# Tuning a nanobody against CutA

The target is the divalent ion tolerance protein CutA from Alphaproteobacteria.

Target sequence: MSGHAETPALIWCPFPDEESALSAVNTLLDEGLAACGNLLPGMTSVFVWNGEKDTAREFGLLVKTNAALLDAAVGRLAELHPYETPAVLGWRCDAGAPDTVAWLARIGAPQC

Starting nanobody, numbered sequentially along its chain: QVQLVESGGGLVQAGGSLTLSCVASGRTFSIIAVGWFRQAPGKEREFVAAITWKNGFTNYADSVKGRFTISRDDAKNTVYLQMNSLKPEETAVYYCAAFTRPGSFTRPDSYDYWGQGTQVTVSS

Computed backbone of the complex, before any changes:
Amino acid sequence: MSGHAETPALIWCPFPDEESALSAVNTLLDEGLAACGNLLPGMTSVFVWNGEKDTAREFGLLVKTNAALLDAAVGRLAELHPYETPAVLGWRCDAGAPDTVAWLARIGAPQC
Amino acid sequence: QVQLVESGGGLVQAGGSLTLSCVASGRTFSIIAVGWFRQAPGKEREFVAAITWKNGFTNYADSVKGRFTISRDDAKNTVYLQMNSLKPEETAVYYCAAFTRPGSFTRPDSYDYWGQGTQVTVSS
């Protein structure tokens, strides 16, 4: 197995607004797929759309979870997202502070 | 290629209600969200409400929360804006717009397609 179940994990995804991002992360919390999320306003996205470079103002969402839940949380976030093909990426953390690691290993812990 | 046609505007007394309709046609499968904006004389377009196509999520400007309701009828490709407890300062041309690419729901420059607008006049 490539990861330990208690290993911290993060998910990054741009959103078109704060309310859809908050609704999505609240759903992940309710379903026991994440411990918290951070919404980052003021993001400028640069991308290629239909063969042309473009920019947009979006919101960033950073979700904290663990390796056991990562694949499920990524999939669920994609379902909840307003875009048909959202850019949802997740990764396992190489390190974490011991109390942070312990917190993220526990589903539903009252910390963010 | 998305076309949007608004209807339902008119004159209403303060405290009254009005329902706007926005009928979408063309490549409607590309729509991520439909939004309503309004523009009073001498002012910039301001966001009113939006609804997503995929999941039916709604987003409202703070000034209209609790009084306006956005909804949609998938079978008719129609989005409705129910406006209750209307105030004179809500007199404006109301536009529906389609969001079809990444961006911000509350920013007019994120919407690719626009209707021609419908006038709403709220008298004292």

Every structure and effect on binding below is computed by a prediction model, so each is a plausible estimate and none is a measurement.

## R101L

Problem: What happens when leucine replaces R101 in the binder's CDR3 loop?

Solution: R101L is predicted to diminish binding sharply. In the parent sequence, R101 lies against target W49 and forms a salt bridge with target D54. Leucine is hydrophobic and cannot pair with the aspartate, which may explain why the model finds no reliable placement for the mutant. R101 stays.

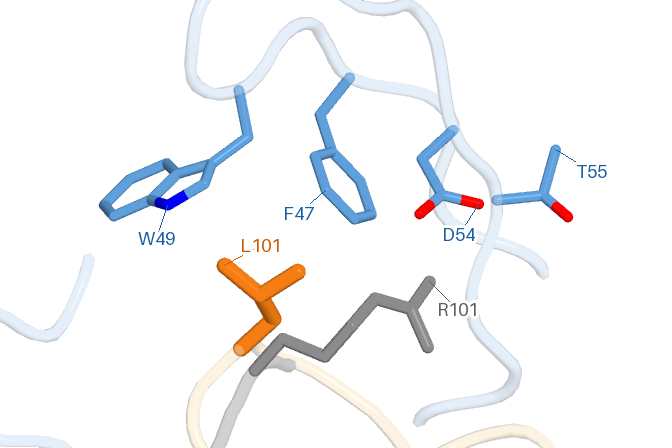
R101L beside target F47, W49, D54 and T55, with the old side chain gray, the new one orange and target residues blue. In every panel, a dashed line is a polar contact in that particular model; the description keeps to bonds found in a majority of the models.

## G103S

Problem: How does serine fare in place of G103 in CDR3?

Solution: The mutant is far less likely to bind, by the model. The backbone of G103 hydrogen-bonds to target Y83, whereas the serine version has no dependable bound structure. Glycine fits tight spaces and unusual backbone angles, and the loop may need either property here.

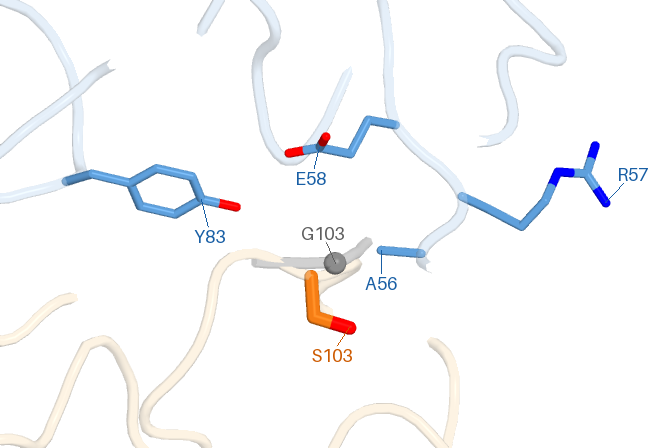
G103S with target A56, R57, E58 and Y83.

## G103N/R107V

Problem: What if CDR3 takes asparagine at 103 and valine at 107?

Solution: Together they are predicted to diminish binding. Binder R107 rests against target R57, so valine would remove a close pairing of positive charges, while asparagine may disturb the backbone bond from position 103 to target Y83. The mutant's placement is uncertain, and the two effects cannot be separated. Neither replacement is kept.

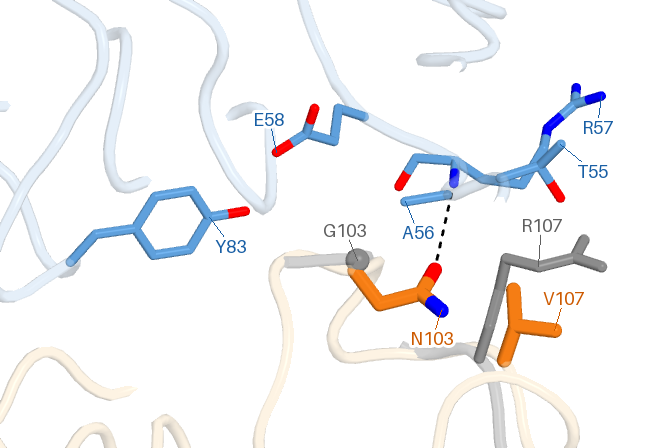
G103N/R107V with target T55, A56, R57, E58 and Y83.

## I32L/F105E

Problem: What follows from leucine at 32 in CDR1 and glutamate at 105 in CDR3?

Solution: By the model, binding becomes much less likely. Binder I32 touches target Y83, while F105 sits against target P16, D17 and P82 and shares a backbone hydrogen bond with P16. No convincing complex emerges for the mutant. Glutamate could be repelled by D17, although the reshaped side chain at 32 may also contribute.

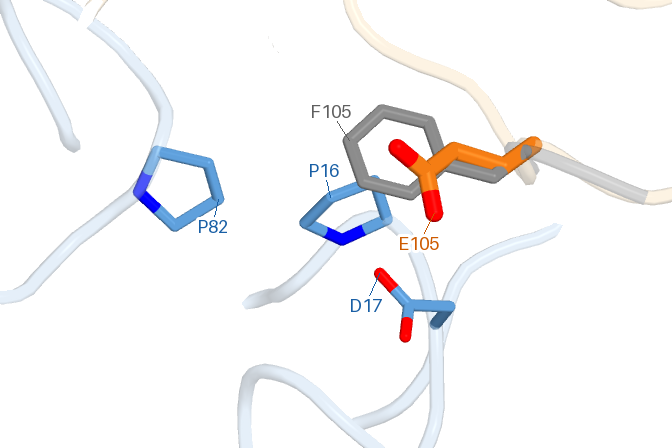
F105E with target P16, D17 and P82.

## T100M/R101D

Problem: How does CDR3 respond to methionine at 100 and aspartate at 101?

Solution: This pair is predicted to diminish binding greatly. Binder T100 only grazes target W49, but R101 supplies the salt bridge to target D54, which aspartate would turn into a meeting of like charges. That is a plausible cause, though the new contacts are unresolved and methionine's share is unknown.

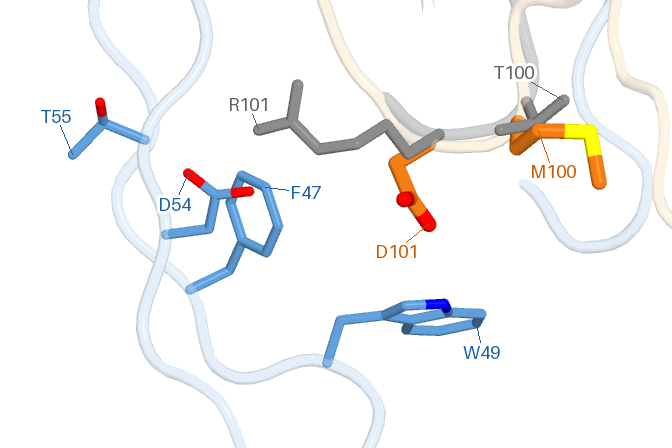
T100M/R101D with target F47, W49, D54 and T55.

## R101E

Problem: What does glutamate do at binder position 101 on its own?

Solution: It leaves the nanobody far less likely to bind, by the model, with no trustworthy docking. Glutamate reaches farther than aspartate but still carries the same charge as target D54. Taken with the leucine and aspartate mutants, this suggests that the site favors a long, positive side chain that can also lie along target W49.

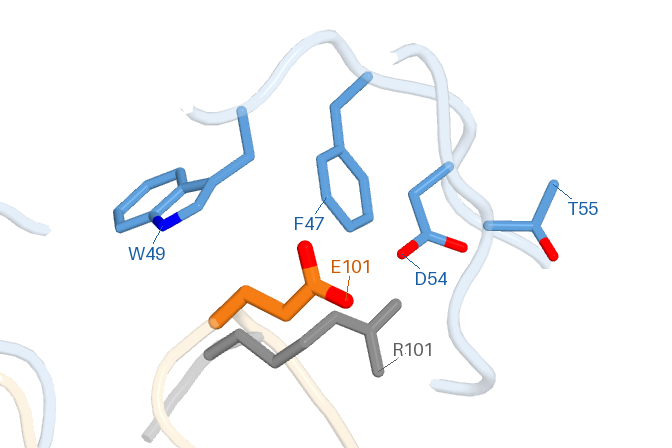
R101E with target F47, W49, D54 and T55.

## F105H

Problem: What is the effect of exchanging F105 in CDR3 for histidine?

Solution: F105H is predicted to diminish binding. Histidine keeps a flat ring, but it is smaller and more polar than phenylalanine and may suit the nonpolar rings of target P16 and P82 less well. Its own contacts cannot be assigned with confidence, and the parent sequence remains the starting one.

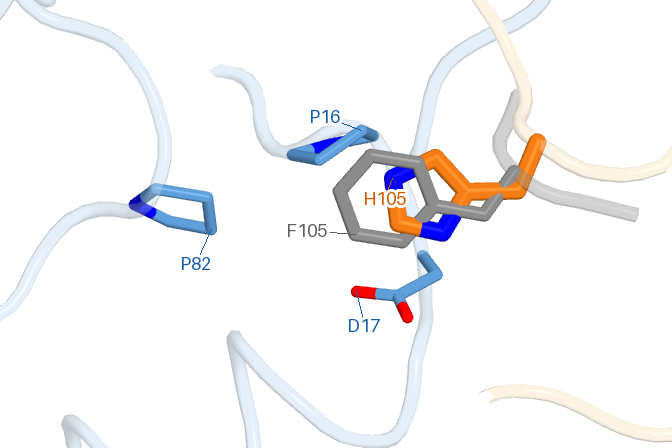
F105H with target P16, D17 and P82.

## T100V

Problem: How does valine compare with T100 in CDR3?

Solution: The mutant is more likely to bind, by the model, and T100V enters the parent sequence. Both side chains merely brush target W49, so contacts do not explain the gain. Valine keeps threonine's branched shape while trading a hydroxyl for a methyl, which might help the loop pack internally.

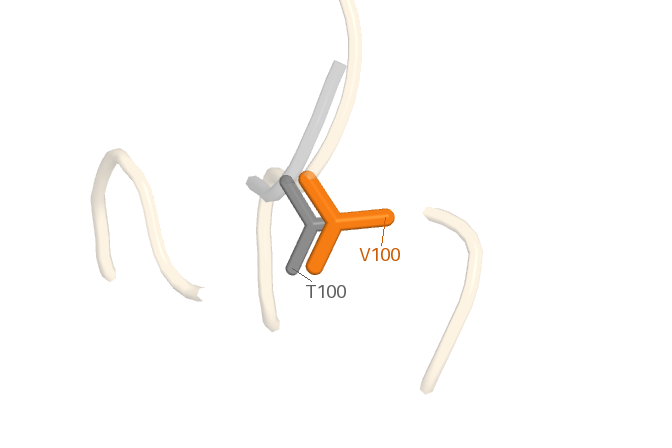
T100V, with no target residue near enough to be drawn.

## G103V

Problem: With V100 in place, what does valine do at binder position 103?

Solution: G103V is predicted to diminish binding severely and is dropped. The parent's backbone hydrogen bond to target Y83 gives way to a complex the model cannot settle. Serine, asparagine and valine have all appeared here in poorer mutants, consistent with a turn that has little tolerance for a side chain.

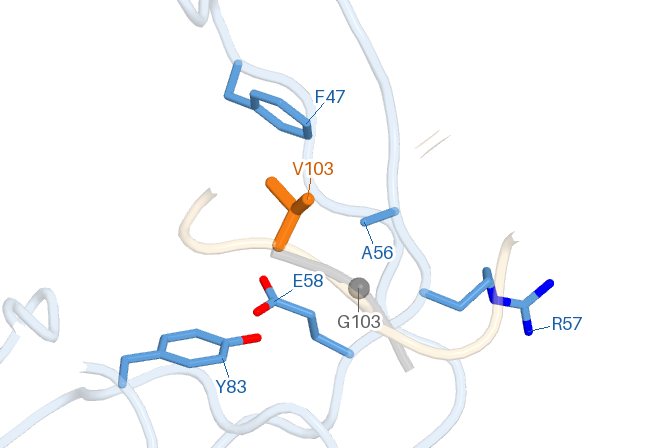
G103V with target F47, A56, R57, E58 and Y83.

## T52V

Problem: What comes of replacing T52 in the binder's CDR2 with valine?

Solution: T52V is predicted to boost binding and is carried forward. Both residues rest on target P82, but valine offers the proline ring a wholly nonpolar surface, probably a better match. Nearby, binder K54 gains a hydrogen bond to the backbone of target E79.

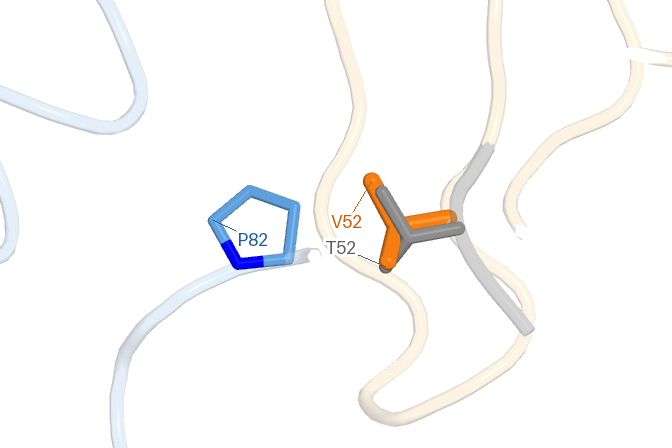
T52V with target P82.

## V52I/S104F

Problem: What if isoleucine takes position 52 in CDR2 and phenylalanine takes 104 in CDR3?

Solution: The model makes this mutant much less likely to bind, and it is set aside. In the parent sequence, V52 touches target P82, and S104 makes a backbone-to-backbone hydrogen bond with target R57. Both replacements add bulk and could crowd the interface, but no reliable structure results and neither is tested alone.

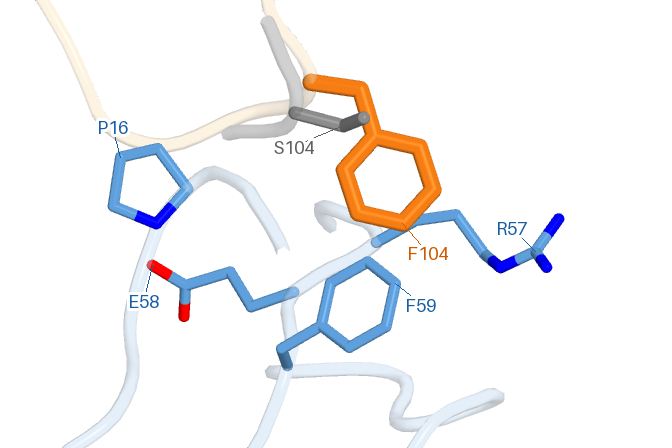
S104F with target P16, R57, E58 and F59.

## F105M/S110G

Problem: How does the binder fare with methionine at 105 and glycine at 110, both in CDR3?

Solution: It is more likely to bind, by the model, and both replacements join the parent sequence. M105 keeps the backbone bond to target P16 and the packing against P16 and D17, but loses target P82. Position 110 has no lasting target contact before or after.

Elsewhere, binder R101 gains contact with target F47, binder F99 leaves target Y83, and binder S104 trades its backbone-to-backbone bond with target R57 for another hydrogen bond to that backbone. Flexible methionine or glycine may let the loop resettle, but neither can be credited alone.

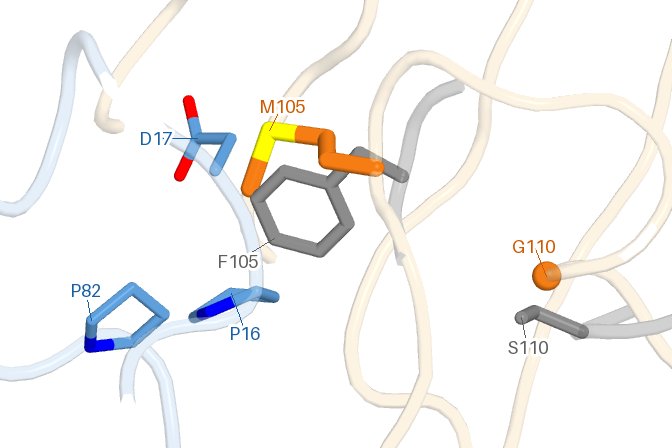
F105M/S110G with target P16, D17 and P82.

## N55G/F57R

Problem: What happens when CDR2 receives glycine at 55 and arginine at 57?

Solution: The pair is predicted to diminish binding heavily and is not kept. G55 loses asparagine's hydrogen bond to the backbone of target L80. Binder F57 lies across target E19, S20 and S23 on a helix, whereas the arginine only hydrogen-bonds to S23. Binder K54 gains packing against target H81, and R101 loses target F47. The new contacts apparently do not repay the losses.

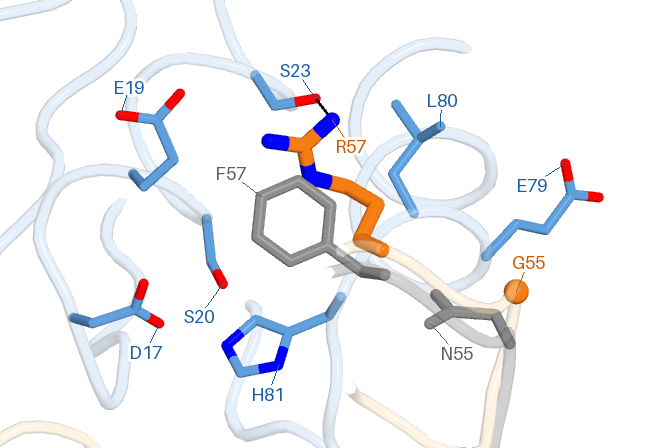
N55G/F57R with target D17, E19, S20, S23, E79, L80 and H81.

## V34M

Problem: What does methionine do in place of V34 in CDR1?

Solution: The mutant is about as likely to bind as the parent sequence, by the model. Neither side chain makes sustained contact with the target, which probably accounts for the indifference. V34 is retained.

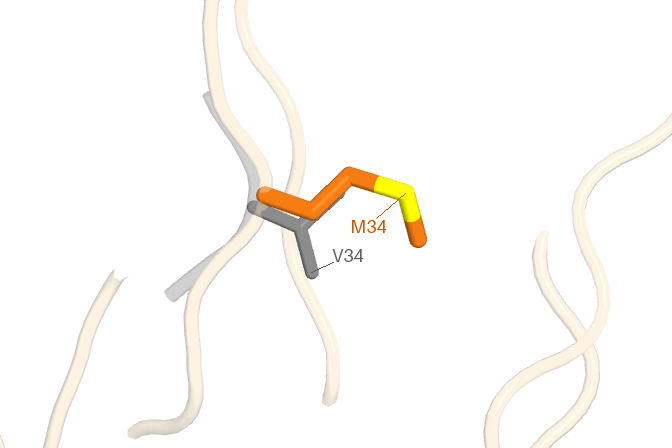
V34M, with no target residue close enough to appear.

## N55G

Problem: How does N55G in CDR2 behave when binder F57 is left in place?

Solution: Alone, it is still predicted to diminish binding sharply. The hydrogen bond to the backbone of target L80 disappears again, and a salt bridge gained between binder framework residue K65 and target E19 does not compensate. Asparagine seems to anchor CDR2 at the end of a target helix, and glycine may also loosen the loop. This replacement could account for the N55G/F57R result, leaving the effect of F57R unknown.

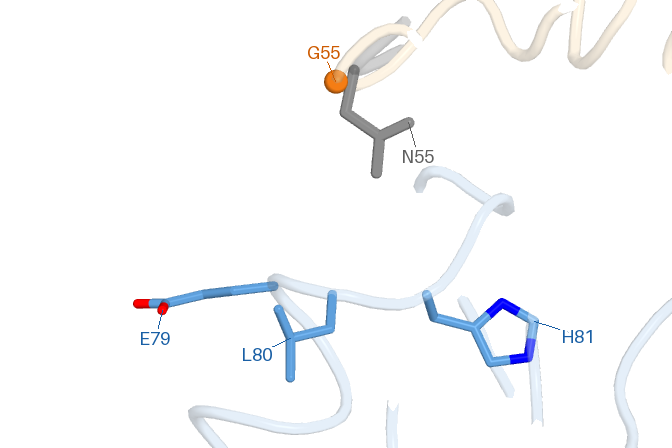
N55G with target E79, L80 and H81.

## F99T/T106V

Problem: What results from threonine at 99 and valine at 106 in CDR3?

Solution: Binding is far less likely, by the model, so the parent sequence stands. Binder F99 leans on target P16, a contact the smaller threonine loses, while position 106 only skims target D17 either way. Binder R101 loses target F47, S104 returns to its backbone-to-backbone bond with target R57, and K65 gains a salt bridge to target E19. Removing the aromatic ring may unsettle CDR3, though T106V could share the blame.

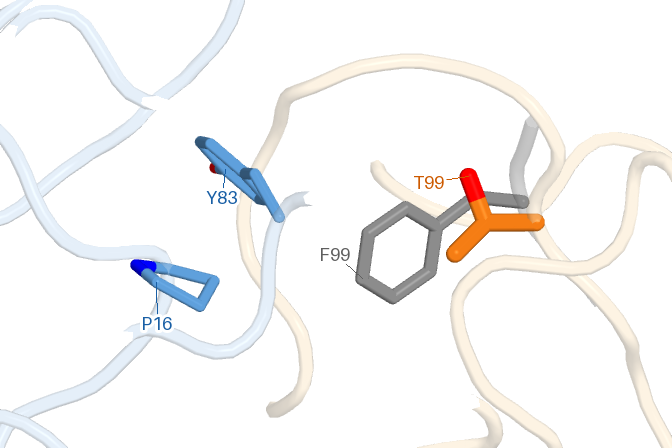
F99T with target P16 and Y83.

## The resulting design

The best design carries T52V/T100V/F105M/S110G. By the model, it is far more likely to bind than the starting nanobody, and its interface is predicted with moderate confidence.

Final sequence: QVQLVESGGGLVQAGGSLTLSCVASGRTFSIIAVGWFRQAPGKEREFVAAIVWKNGFTNYADSVKGRFTISRDDAKNTVYLQMNSLKPEETAVYYCAAFVRPGSMTRPDGYDYWGQGTQVTVSS

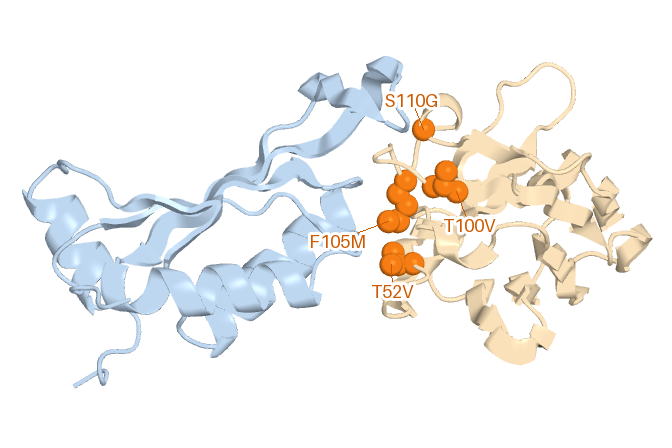
The whole final complex, with the target pale blue, the binder pale orange and side chains that differ from the start as orange spheres.

## What CutA wants from a binder

In the binder's CDR3, the predictions favor arginine at 101, pairing with target D54 and lying against target F47 and W49, and glycine at 103, bonded through its backbone to target Y83. Between them, the untested P102 touches all three of those aromatics. Hydrophobic side chains appear to suit target P16: phenylalanine at binder 99, and methionine or phenylalanine at 105. Valine is preferred to threonine at 100, despite little contact.

In CDR2, they favor valine at 52 against target P82 and asparagine at 55 for the backbone of target L80. Binder K54 bonds to the backbone of target A78, H81 and Y83, and binder F57 covers the helix around target S20, although neither is tested in isolation.

The predictions argue against leucine or acidic residues at binder 101, side chains at 103, polar residues at 105 and glycine at 55. Added bulk at 52 and 104, or a small residue at 99, also looks risky, on the evidence of paired replacements only.